# Fitting a minibinder's sheet to a pyrophosphokinase surface

How do you cover a surface where greasy side chains sit right beside charged and polar ones? That was the problem posed by this site on 2-amino-4-hydroxy-6-hydroxymethyldihydropteridine pyrophosphokinase from Nevskiales. Its helices offered leucines and alanines to bury, mixed with groups that are costly to take out of water without a partner.

Here is the target: MPLAYIGLGANLGQPAEQVLQAIAGLAACGQVLAQSPLYRTAPLGEPGQPDYCNAACLIDTALSPQQLMQGLLDLERAAGRVRDGRRWAARRLDLDLLHYQGISLDTPELQLPHPQIGRRNFVLVPLADVAPDLEIPGVGRVGDAARAIGRDGLRTW

And here is the starting 68-residue minibinder: MKTIKIYLFNIDIFGKKLYVVLVQLENQIFFFFSAKDEKEIKKLYEKLKEELKKKGYKPKDIAFSFNQ

Predicted starting complex, target first:
Amino acid sequence: MPLAYIGLGANLGQPAEQVLQAIAGLAACGQVLAQSPLYRTAPLGEPGQPDYCNAACLIDTALSPQQLMQGLLDLERAAGRVRDGRRWAARRLDLDLLHYQGISLDTPELQLPHPQIGRRNFVLVPLADVAPDLEIPGVGRVGDAARAIGRDGLRTW
Amino acid sequence: MKTIKIYLFNIDIFGKKLYVVLVQLENQIFFFFSAKDEKEIKKLYEKLKEELKKKGYKPKDIAFSFNQ
């Protein structure tokens, strides 16, 4: 079954718990094979915003890329559910399909590999924890790229 | 003694409910289990609580979370 690479981020409520619960929720999409440590990141260029919790996850899935994206959207909705409208206890969870083994897509709905992988250390560093030998066009070997981009603003949670 | 947290929650995904027990040790998943049957998951959750008490984890070292 194909491998898929998921980036996770949360910055509201209890972000570490939201990320871990989202990883467990990926069991509806496939088998979770690996997860990175949780990272704390400053919101670059956005002073006053809460820190993010970021991670990456590797799954083995029988879902198509489009079906997997629907599962990620459902998990985001579940985490962001608002009971009475403007309740700020609602969680914000960002799930990104970073790459899908053997598939390249460039449609308005889905771009694979994800165009931001090589530009953000809070994406690339956790991805390297679960897939250091992964080769991504335009990025190269993920492990090498993660070392090159560095860890400024990035701490273990 | 390291903090252990047990979460019991559900997720609406692909038009169905999935029930999850998640055991967190510090900032990592220790393990999790999921099922489509709420009664199965609740039984597992209660069994895990009793096993942790037998191993000496005190109530203050065990956190609960329910996702509604």
């Amino acid at each position: 079954m194909p491998l898929a690479y998921i980036g996770l981020g949360a910055n509201l409520g209890q972000p570490a718990e939201q990320v871990l619960q989202a990883i467990a929720g990926l069991a509806a999409c496939g088998q979770v094979l690996a997860q990175s440590p949780l990272y704390r990141t400053a919101p670059l260029g956005e002073p006053g915003q809460p820190d993010y919790c970021n991670a990456a996850c590797l799954i083995d899935t029988a879902l198509s890329p489009q079906q997997l994206m629907q599962g990620l959207l459902d998990l985001e909705r579940a985490a962001g559910r608002v009971r009475d409208g403007r309740r700020w206890a609602a969680r914000r969870l960002d799930l990104d399909l970073l790459h899908y083994q053997g598939i390249s897509l460039d449609t308005p709905e889905l771009q694979l590999p994800h165009p931001q992988i090589g530009r953000r250390n809070f994406v690339l560093v956790p991805l390297a924890d679960v897939a250091p030998d992964l080769e991504i066009p335009g990025v190269g070997r993920v492990g090498d790229a993660a070392r090159a981009i560095g860890r400024d603003g990035l701490r273990t949670w | 003694m390291k903090t252990i947290k047990i979460y019991l929650f559900n997720i609406d995904i692909f038009g169905k409910k999935l029930y999850v027990v998640l055991v967190q040790l510090e900032n990592q998943i220790f393990f999790f289990f999921s099922a489509k049957d709420e009664k199965e998951i609740k039984k597992l959750y209660e069994k895990l609580k009793e096993e942790l008490k037998k191993k000496g984890y005190k109530p203050k070292d065990i956190a609960f979370s329910f996702n509604q």

All the structures and binding effects were computed, and would need experiments to confirm them. A script made each design by mutating the best one so far, which I'll call the template.

## Leu22→Phe/Gln28→Trp/Ala63→Phe

Let's begin in the binder's sheet. Leu22 rested on the target's Leu20 and Gln21, Gln28 grazed target Leu20, and Ala63 had no lasting contact. These mutations were predicted to make a far poorer binder than the template. The pose changed, with Phe22 on target Leu20 and Ile23, Trp28 on target Pro37 and Asp129, and Phe63 unengaged. The added bulk may have disfavored the original fit.

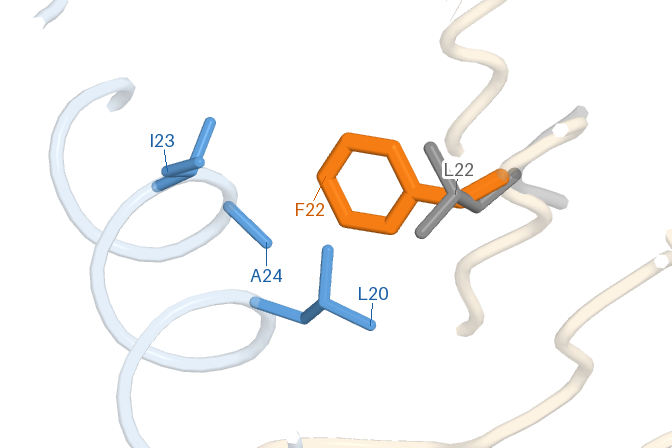
Leu22→Phe near target Leu20, Ile23 and Ala24, with the old binder laid onto the new pose, the old side chain gray, the new one orange and target residues blue. Dashes in these pictures mark polar contacts in a single prediction; the description keeps to bonds found in a majority of the models.

## Leu22→Phe/Asn27→Asp

Here binder Leu22 changed along with Asn27, a loop residue hydrogen-bonded to the backbone of target Trp157. The predicted effect was much weaker binding. No reliable pose emerged, so contacts could not explain why.

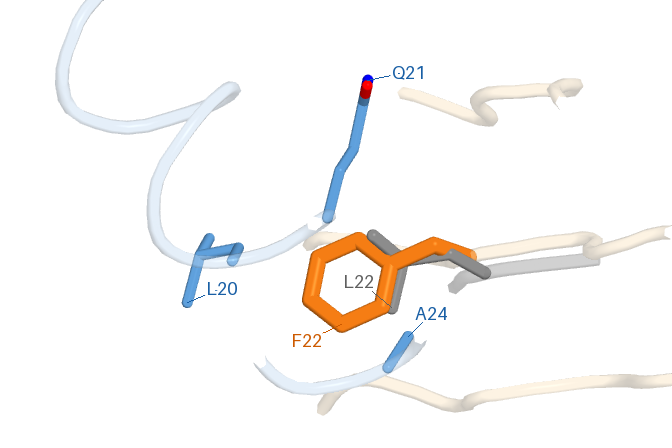
Leu22→Phe laid onto the template's pose, near target Leu20, Gln21 and Ala24.

## Tyr7→His

On the binder's first strand, Tyr7 lay against target Glu17. Checked in silico, histidine looked like an upgrade, and this design became the template. His7 kept that contact and added packing and a hydrogen bond with target Gln21. Its smaller ring probably placed a nitrogen within reach of the glutamine's amide.

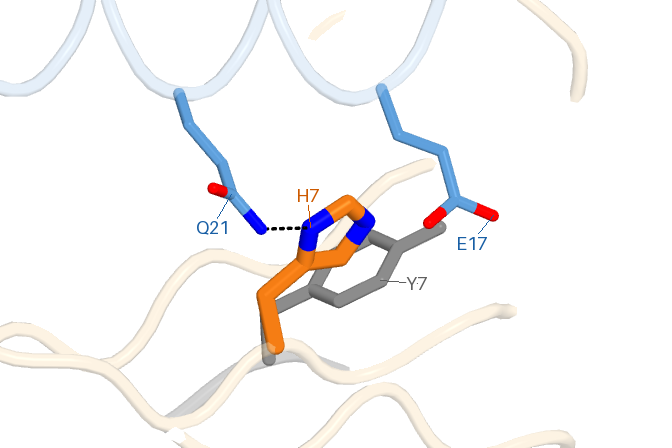
Tyr7→His beside target Glu17 and Gln21.

## His7→Phe/Asp12→Tyr

His7 now engaged target Glu17 and Gln21, while Asp12, on the same strand, formed a salt bridge with target Arg81. This variant's predicted binding fell far below the template's. Phe7 kept only Glu17, and Tyr12 merely brushed target Asp74. Losing either polar pairing could have been responsible.

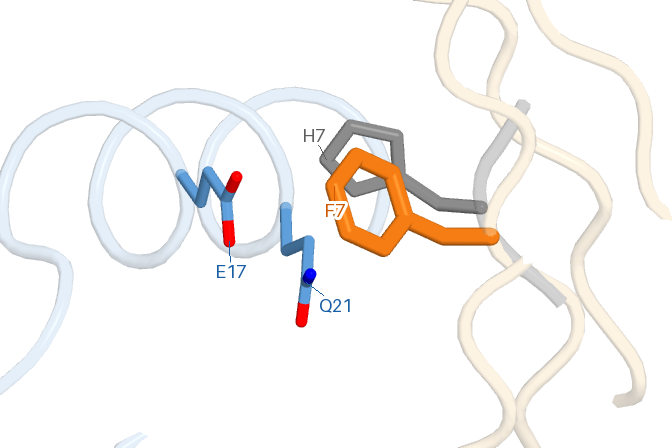
His7→Phe beside target Glu17 and Gln21.

## Ala63→Phe/Phe64→Thr

Over on the fourth strand, neither Ala63 nor Phe64 consistently reached the target. With both mutated, modelled binding rose, and the pair was carried forward. Thr64 settled against target Gln21 and Val82, while Phe63 skimmed target Arg83. Threonine's hydroxyl and methyl plausibly suited that mixed patch, though neither mutation was tried alone.

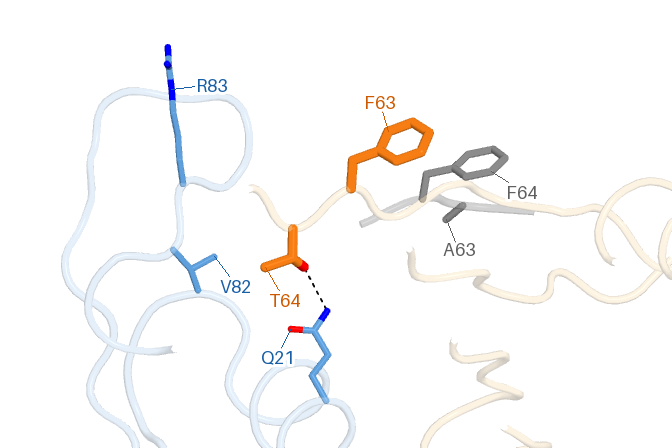
Phe64→Thr and Ala63→Phe near target Gln21, Val82 and Arg83, with the old binder laid onto the new pose.

## Phe14→Ser/Pro59→Val/Phe66→Met

The loop residue Phe14 nestled among target Cys29, Leu63, Gln70 and Gly71, its backbone hydrogen-bonding to Asp74. Binder Pro59 had no steady partner, and Phe66 covered target Ala78, Ala79 and Val82. The design was predicted to be on par with the template, which stayed. Ser14 disengaged, but Met66 reached target Gln21 and binder Gln68 found target Arg77. Such gains may have offset the losses.

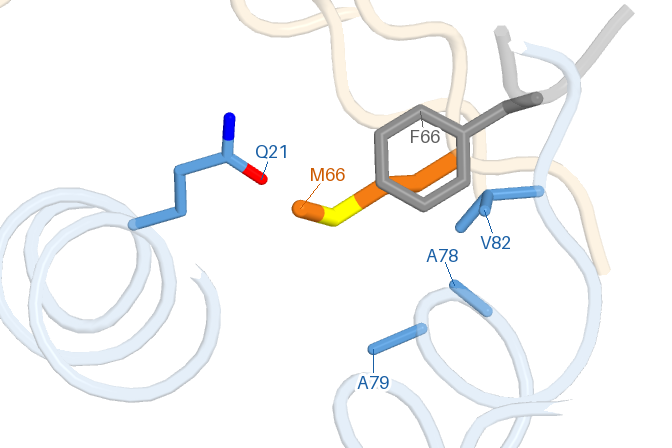
Phe66→Met among target Gln21, Ala78, Ala79 and Val82.

## Ile13→His

From the first strand, Ile13 bridged two target helices, touching Ala28, Gly71, Asp74 and Leu75. With histidine there, the predicted effect was much weaker binding. His13 kept only Ala28, hydrogen-bonding to its backbone, and neighboring Phe14 lost some packing. Apparently a polar ring could not replace a branched hydrocarbon here.

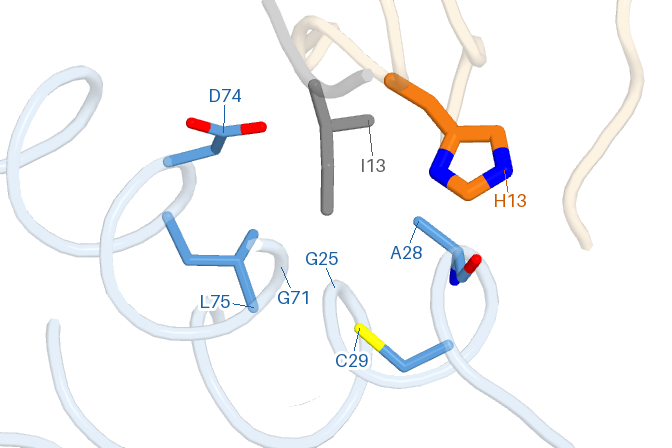
Ile13→His among target Ala28, Gly71, Asp74 and Leu75.

## Phe9→Arg/Ile11→Tyr/Ser34→Tyr

In the sheet, Phe9 touched target Gln21, Ile11 now touched target Gly25, and Ser34 grazed target Ala27. In silico, this looked like a major downgrade. The pose shifted, bringing Arg9 to target Ala27, Tyr11 to target Ala24, and Tyr34 to target Glu17 and Gln21. Both tyrosines made hydrogen bonds, but packing lost elsewhere probably outweighed them.

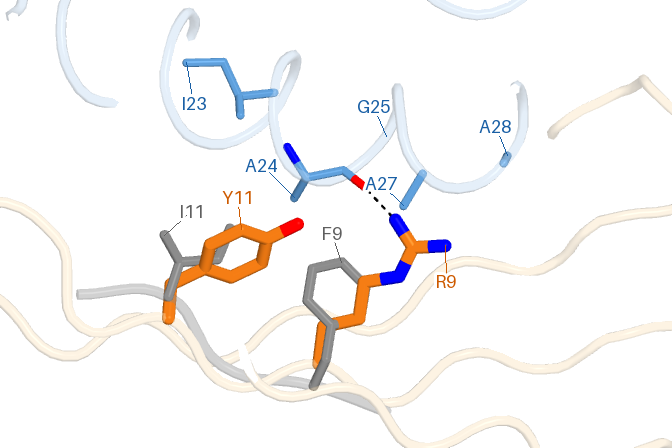
Ile11→Tyr and Phe9→Arg near target Ala24, Gly25 and Ala27, with the old binder laid onto the new pose.

## Ile11→Asn/Leu22→Phe/Asn27→Met

Recall their target partners: Gly25 for Ile11, Leu20 and Gln21 for Leu22, and Trp157 for Asn27. The variant was predicted to underperform the template. Asn11 reached target Leu75 and Ala78, Phe22 added target Ala24, and Met27 added target Leu38 but gave up the hydrogen bond. That loss, or packing lost elsewhere, may have hurt.

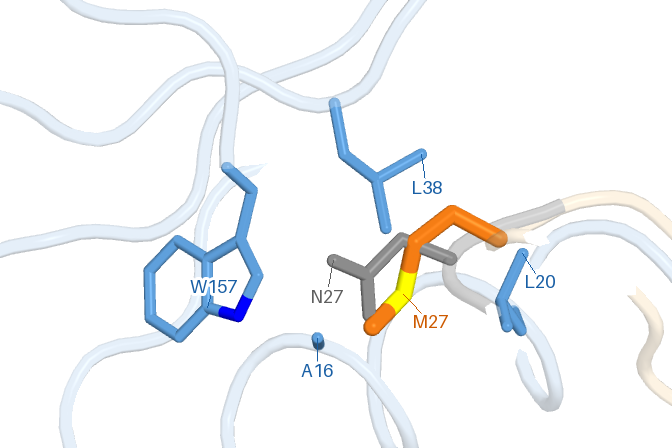
Asn27→Met near target Leu38 and Trp157.

## Ile29→Met/Phe32→Trp/Ile62→Val

On the third strand, Ile29 covered target Leu20, Ile23 and Gln35, and Phe32 covered target Ala24 and Ala27. Ile62 only skimmed target Glu17 and Gln21. With these mutations, binding dropped in the model. Among target partners, Met29 traded Gln35 for Ala24 and Trp32 traded Ala27 for Val32, while Val62 changed little. Perhaps the longer side chains fitted the helix less snugly.

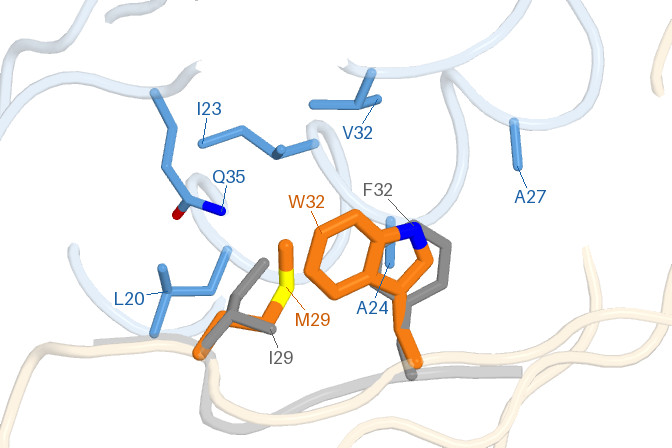
Ile29→Met and Phe32→Trp near target Ile23, Ala24, Ala27 and Val32.

## Phe14→Asn/Gln28→Val/Ile62→Arg

Phe14 occupied its niche by target Cys29 and Gly71, whereas Gln28 and Ile62 made only glancing contacts. This was expected to be a much poorer binder than the template. Asn14 hardly reached target Asp74, Arg62 formed a salt bridge with target Glu17, and Val28 stayed marginal. The pose moved and binder Ile13 and Phe32 lost packing, which the salt bridge apparently could not repay.

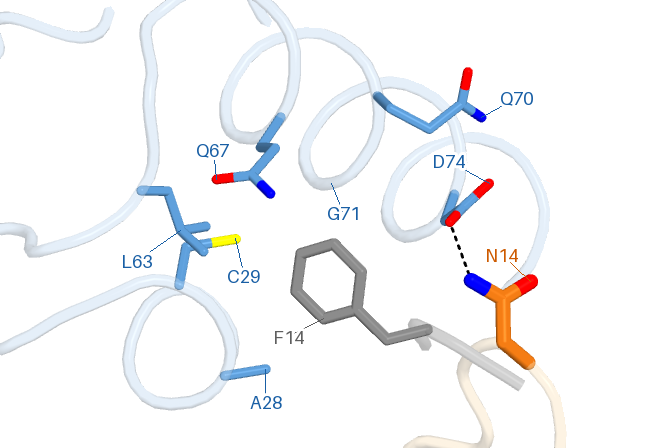
Phe14→Asn among target Cys29, Leu63, Gly71 and Asp74.

## Ile11→Leu/Leu22→Phe

These residues faced one target helix, Ile11 at Gly25 and Leu22 at Leu20 and Gln21. The computed effect was far weaker binding. Phe22 added target Ala24, but Leu11 made only faint contacts, and binder His7, Ile13 and Phe14 all lost packing. The larger ring may have propped the sheet away.

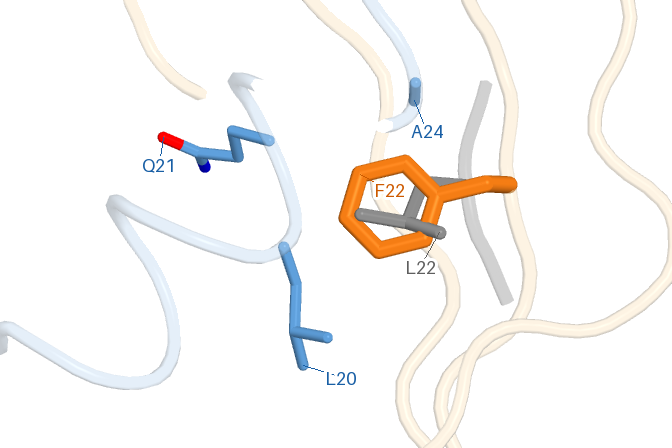
Leu22→Phe against target Leu20, Gln21 and Ala24.

## Leu22→Phe/Ile62→Val

This time Leu22 changed together with Ile62, which lay lightly on target Glu17 and Gln21. Computationally, it looked like a steep downgrade. Val62 grazed only Glu17, Phe22 again added target Ala24, and binder His7 and Phe14 again lost packing. The repetition cast suspicion on Phe22, although it was never tested alone.

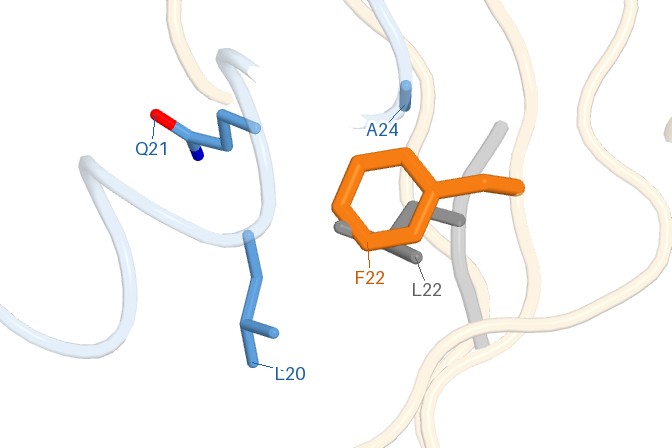
Leu22→Phe with target Leu20, Gln21 and Ala24.

## Phe14→Tyr

What about adding a hydroxyl to the ring lodged by target Cys29, Leu63, Gln70 and Gly71? Predicted binding paralleled the template's, so phenylalanine stayed. Tyr14 kept most of the packing and hydrogen-bonded to the backbone of target Gln67 and Gly71. Those bonds may only have repaid the cost of taking the hydroxyl out of water.

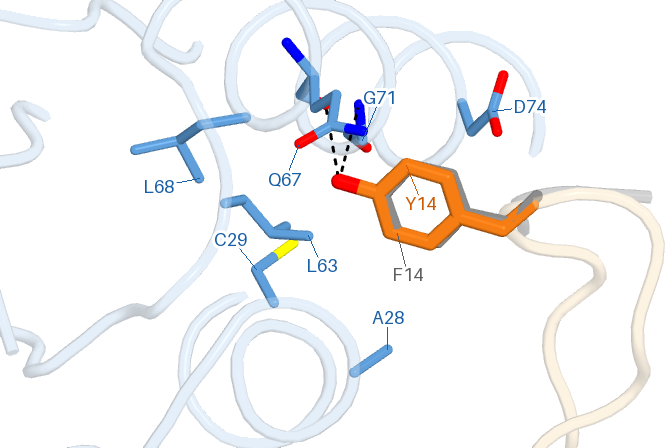
Phe14→Tyr among target Cys29, Leu63, Gln67 and Gly71.

## Ile11→Lys/Gln24→Ile

Ile11 sat on target Gly25, and Gln24, on the second strand, on target Leu20. With this pair, computed binding dropped. Lys11 met target Leu75 and Ile24 kept Leu20, but binder His7 and Asn27 lost their hydrogen bonds. Putting a charge beside a leucine may have added to the cost.

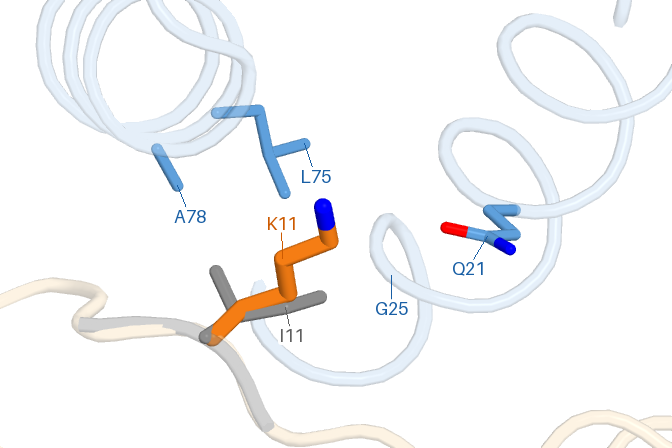
Ile11→Lys near target Gly25, Leu75 and Ala78.

## His7→Tyr/Glu38→Lys/Thr64→Tyr

His7 and Thr64 both engaged target Gln21, while Glu38, in the binder's helix, had no stable contact. The predicted result was a far poorer binder. Tyr7 touched only target Glu17, and neither Lys38 nor Tyr64 found a steady partner. Abandoning the glutamine from both positions was a plausible cause.

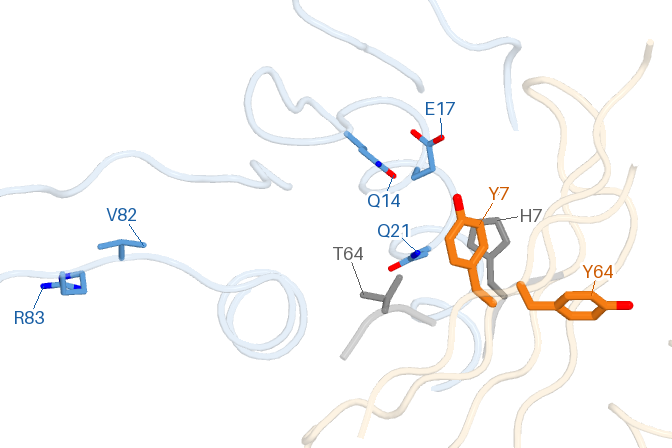
His7→Tyr and Thr64→Tyr near target Glu17, Gln21 and Val82.

## Leu22→Glu/Gln24→Gly/Phe66→Leu

Leu22 and Gln24 shared target Leu20, and Phe66 covered target Ala78, Ala79 and Val82. Binding was expected to weaken sharply. The model could not place this binder with confidence, so I can only speculate: glutamate would put a charge against leucine, and glycine tends to destabilize strands.

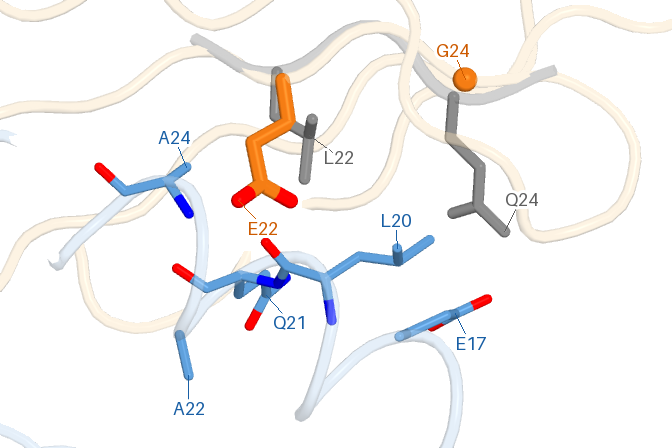
Leu22→Glu and Gln24→Gly laid onto the template's pose, near target Glu17, Leu20 and Gln21.

## Ile11→Leu/Phe32→Ile/Ser65→Thr

Ile11 touched target Gly25, Phe32 touched target Ala24 and Ala27, and the loop residue Ser65 brushed the target strand from Arg81 to Arg83. In silico, this looked like an upgrade, and it became the template. Leu11 reached target Leu75 and Ala78, and Ile32 kept Ala24. Binder Thr65 and Asn67 made backbone-to-backbone hydrogen bonds with target Arg83 and Arg81, respectively. Threonine favors extended backbones and may have encouraged that pairing, but no mutation was isolated.

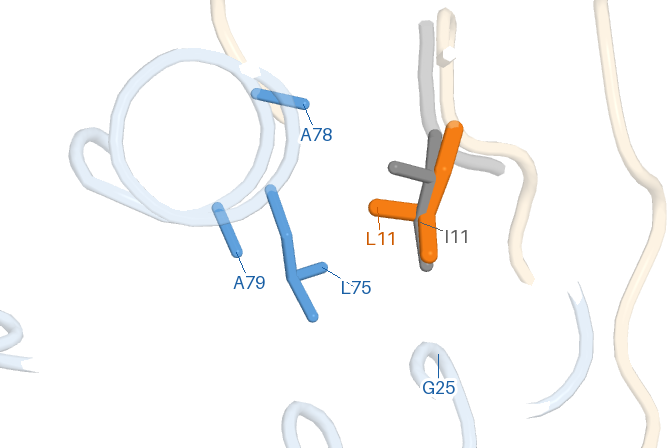
Ile11→Leu near target Gly25, Leu75 and Ala78.

## Tyr7→His/Ile11→Leu/Phe32→Ile/Ala63→Phe/Phe64→Thr/Ser65→Thr

Together these mutations gave the best design, with a confidently modelled interface and predicted binding far better than at the start.

Here is its sequence: MKTIKIHLFNLDIFGKKLYVVLVQLENQIFFIFSAKDEKEIKKLYEKLKEELKKKGYKPKDIFTTFNQ

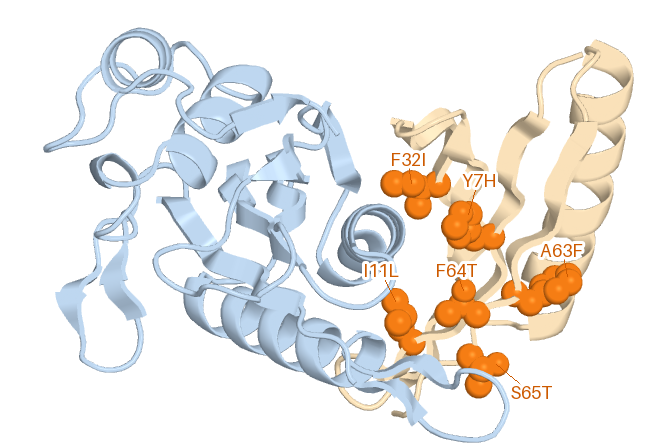
The whole final complex, with the target pale blue, the binder pale orange and side chains that differ from the start as orange spheres.

So what did this target want? The predictions favored aliphatic side chains against its helices: binder Leu11 and Ile13 around target Leu75, and binder Leu22, Ile29 and Ile32 along target Leu20, Ile23 and Ala24. They favored compact hydrogen-bonding partners for target Gln21, supplied in the final design by His7 and Thr64, and a binder tail whose backbone paired with target Arg81 and Arg83. Binder Phe14 and Phe66 added broad packing, though tyrosine served about as well at 14, and one combination replaced both rings at no clear cost.

The things to avoid, by these predictions, were histidine at binder position 13 and, judging only from combined mutations, phenylalanine or glutamate at 22, polar or charged residues at 11, and any larger ring at 7 that gave up the hydrogen bond to the target's glutamine.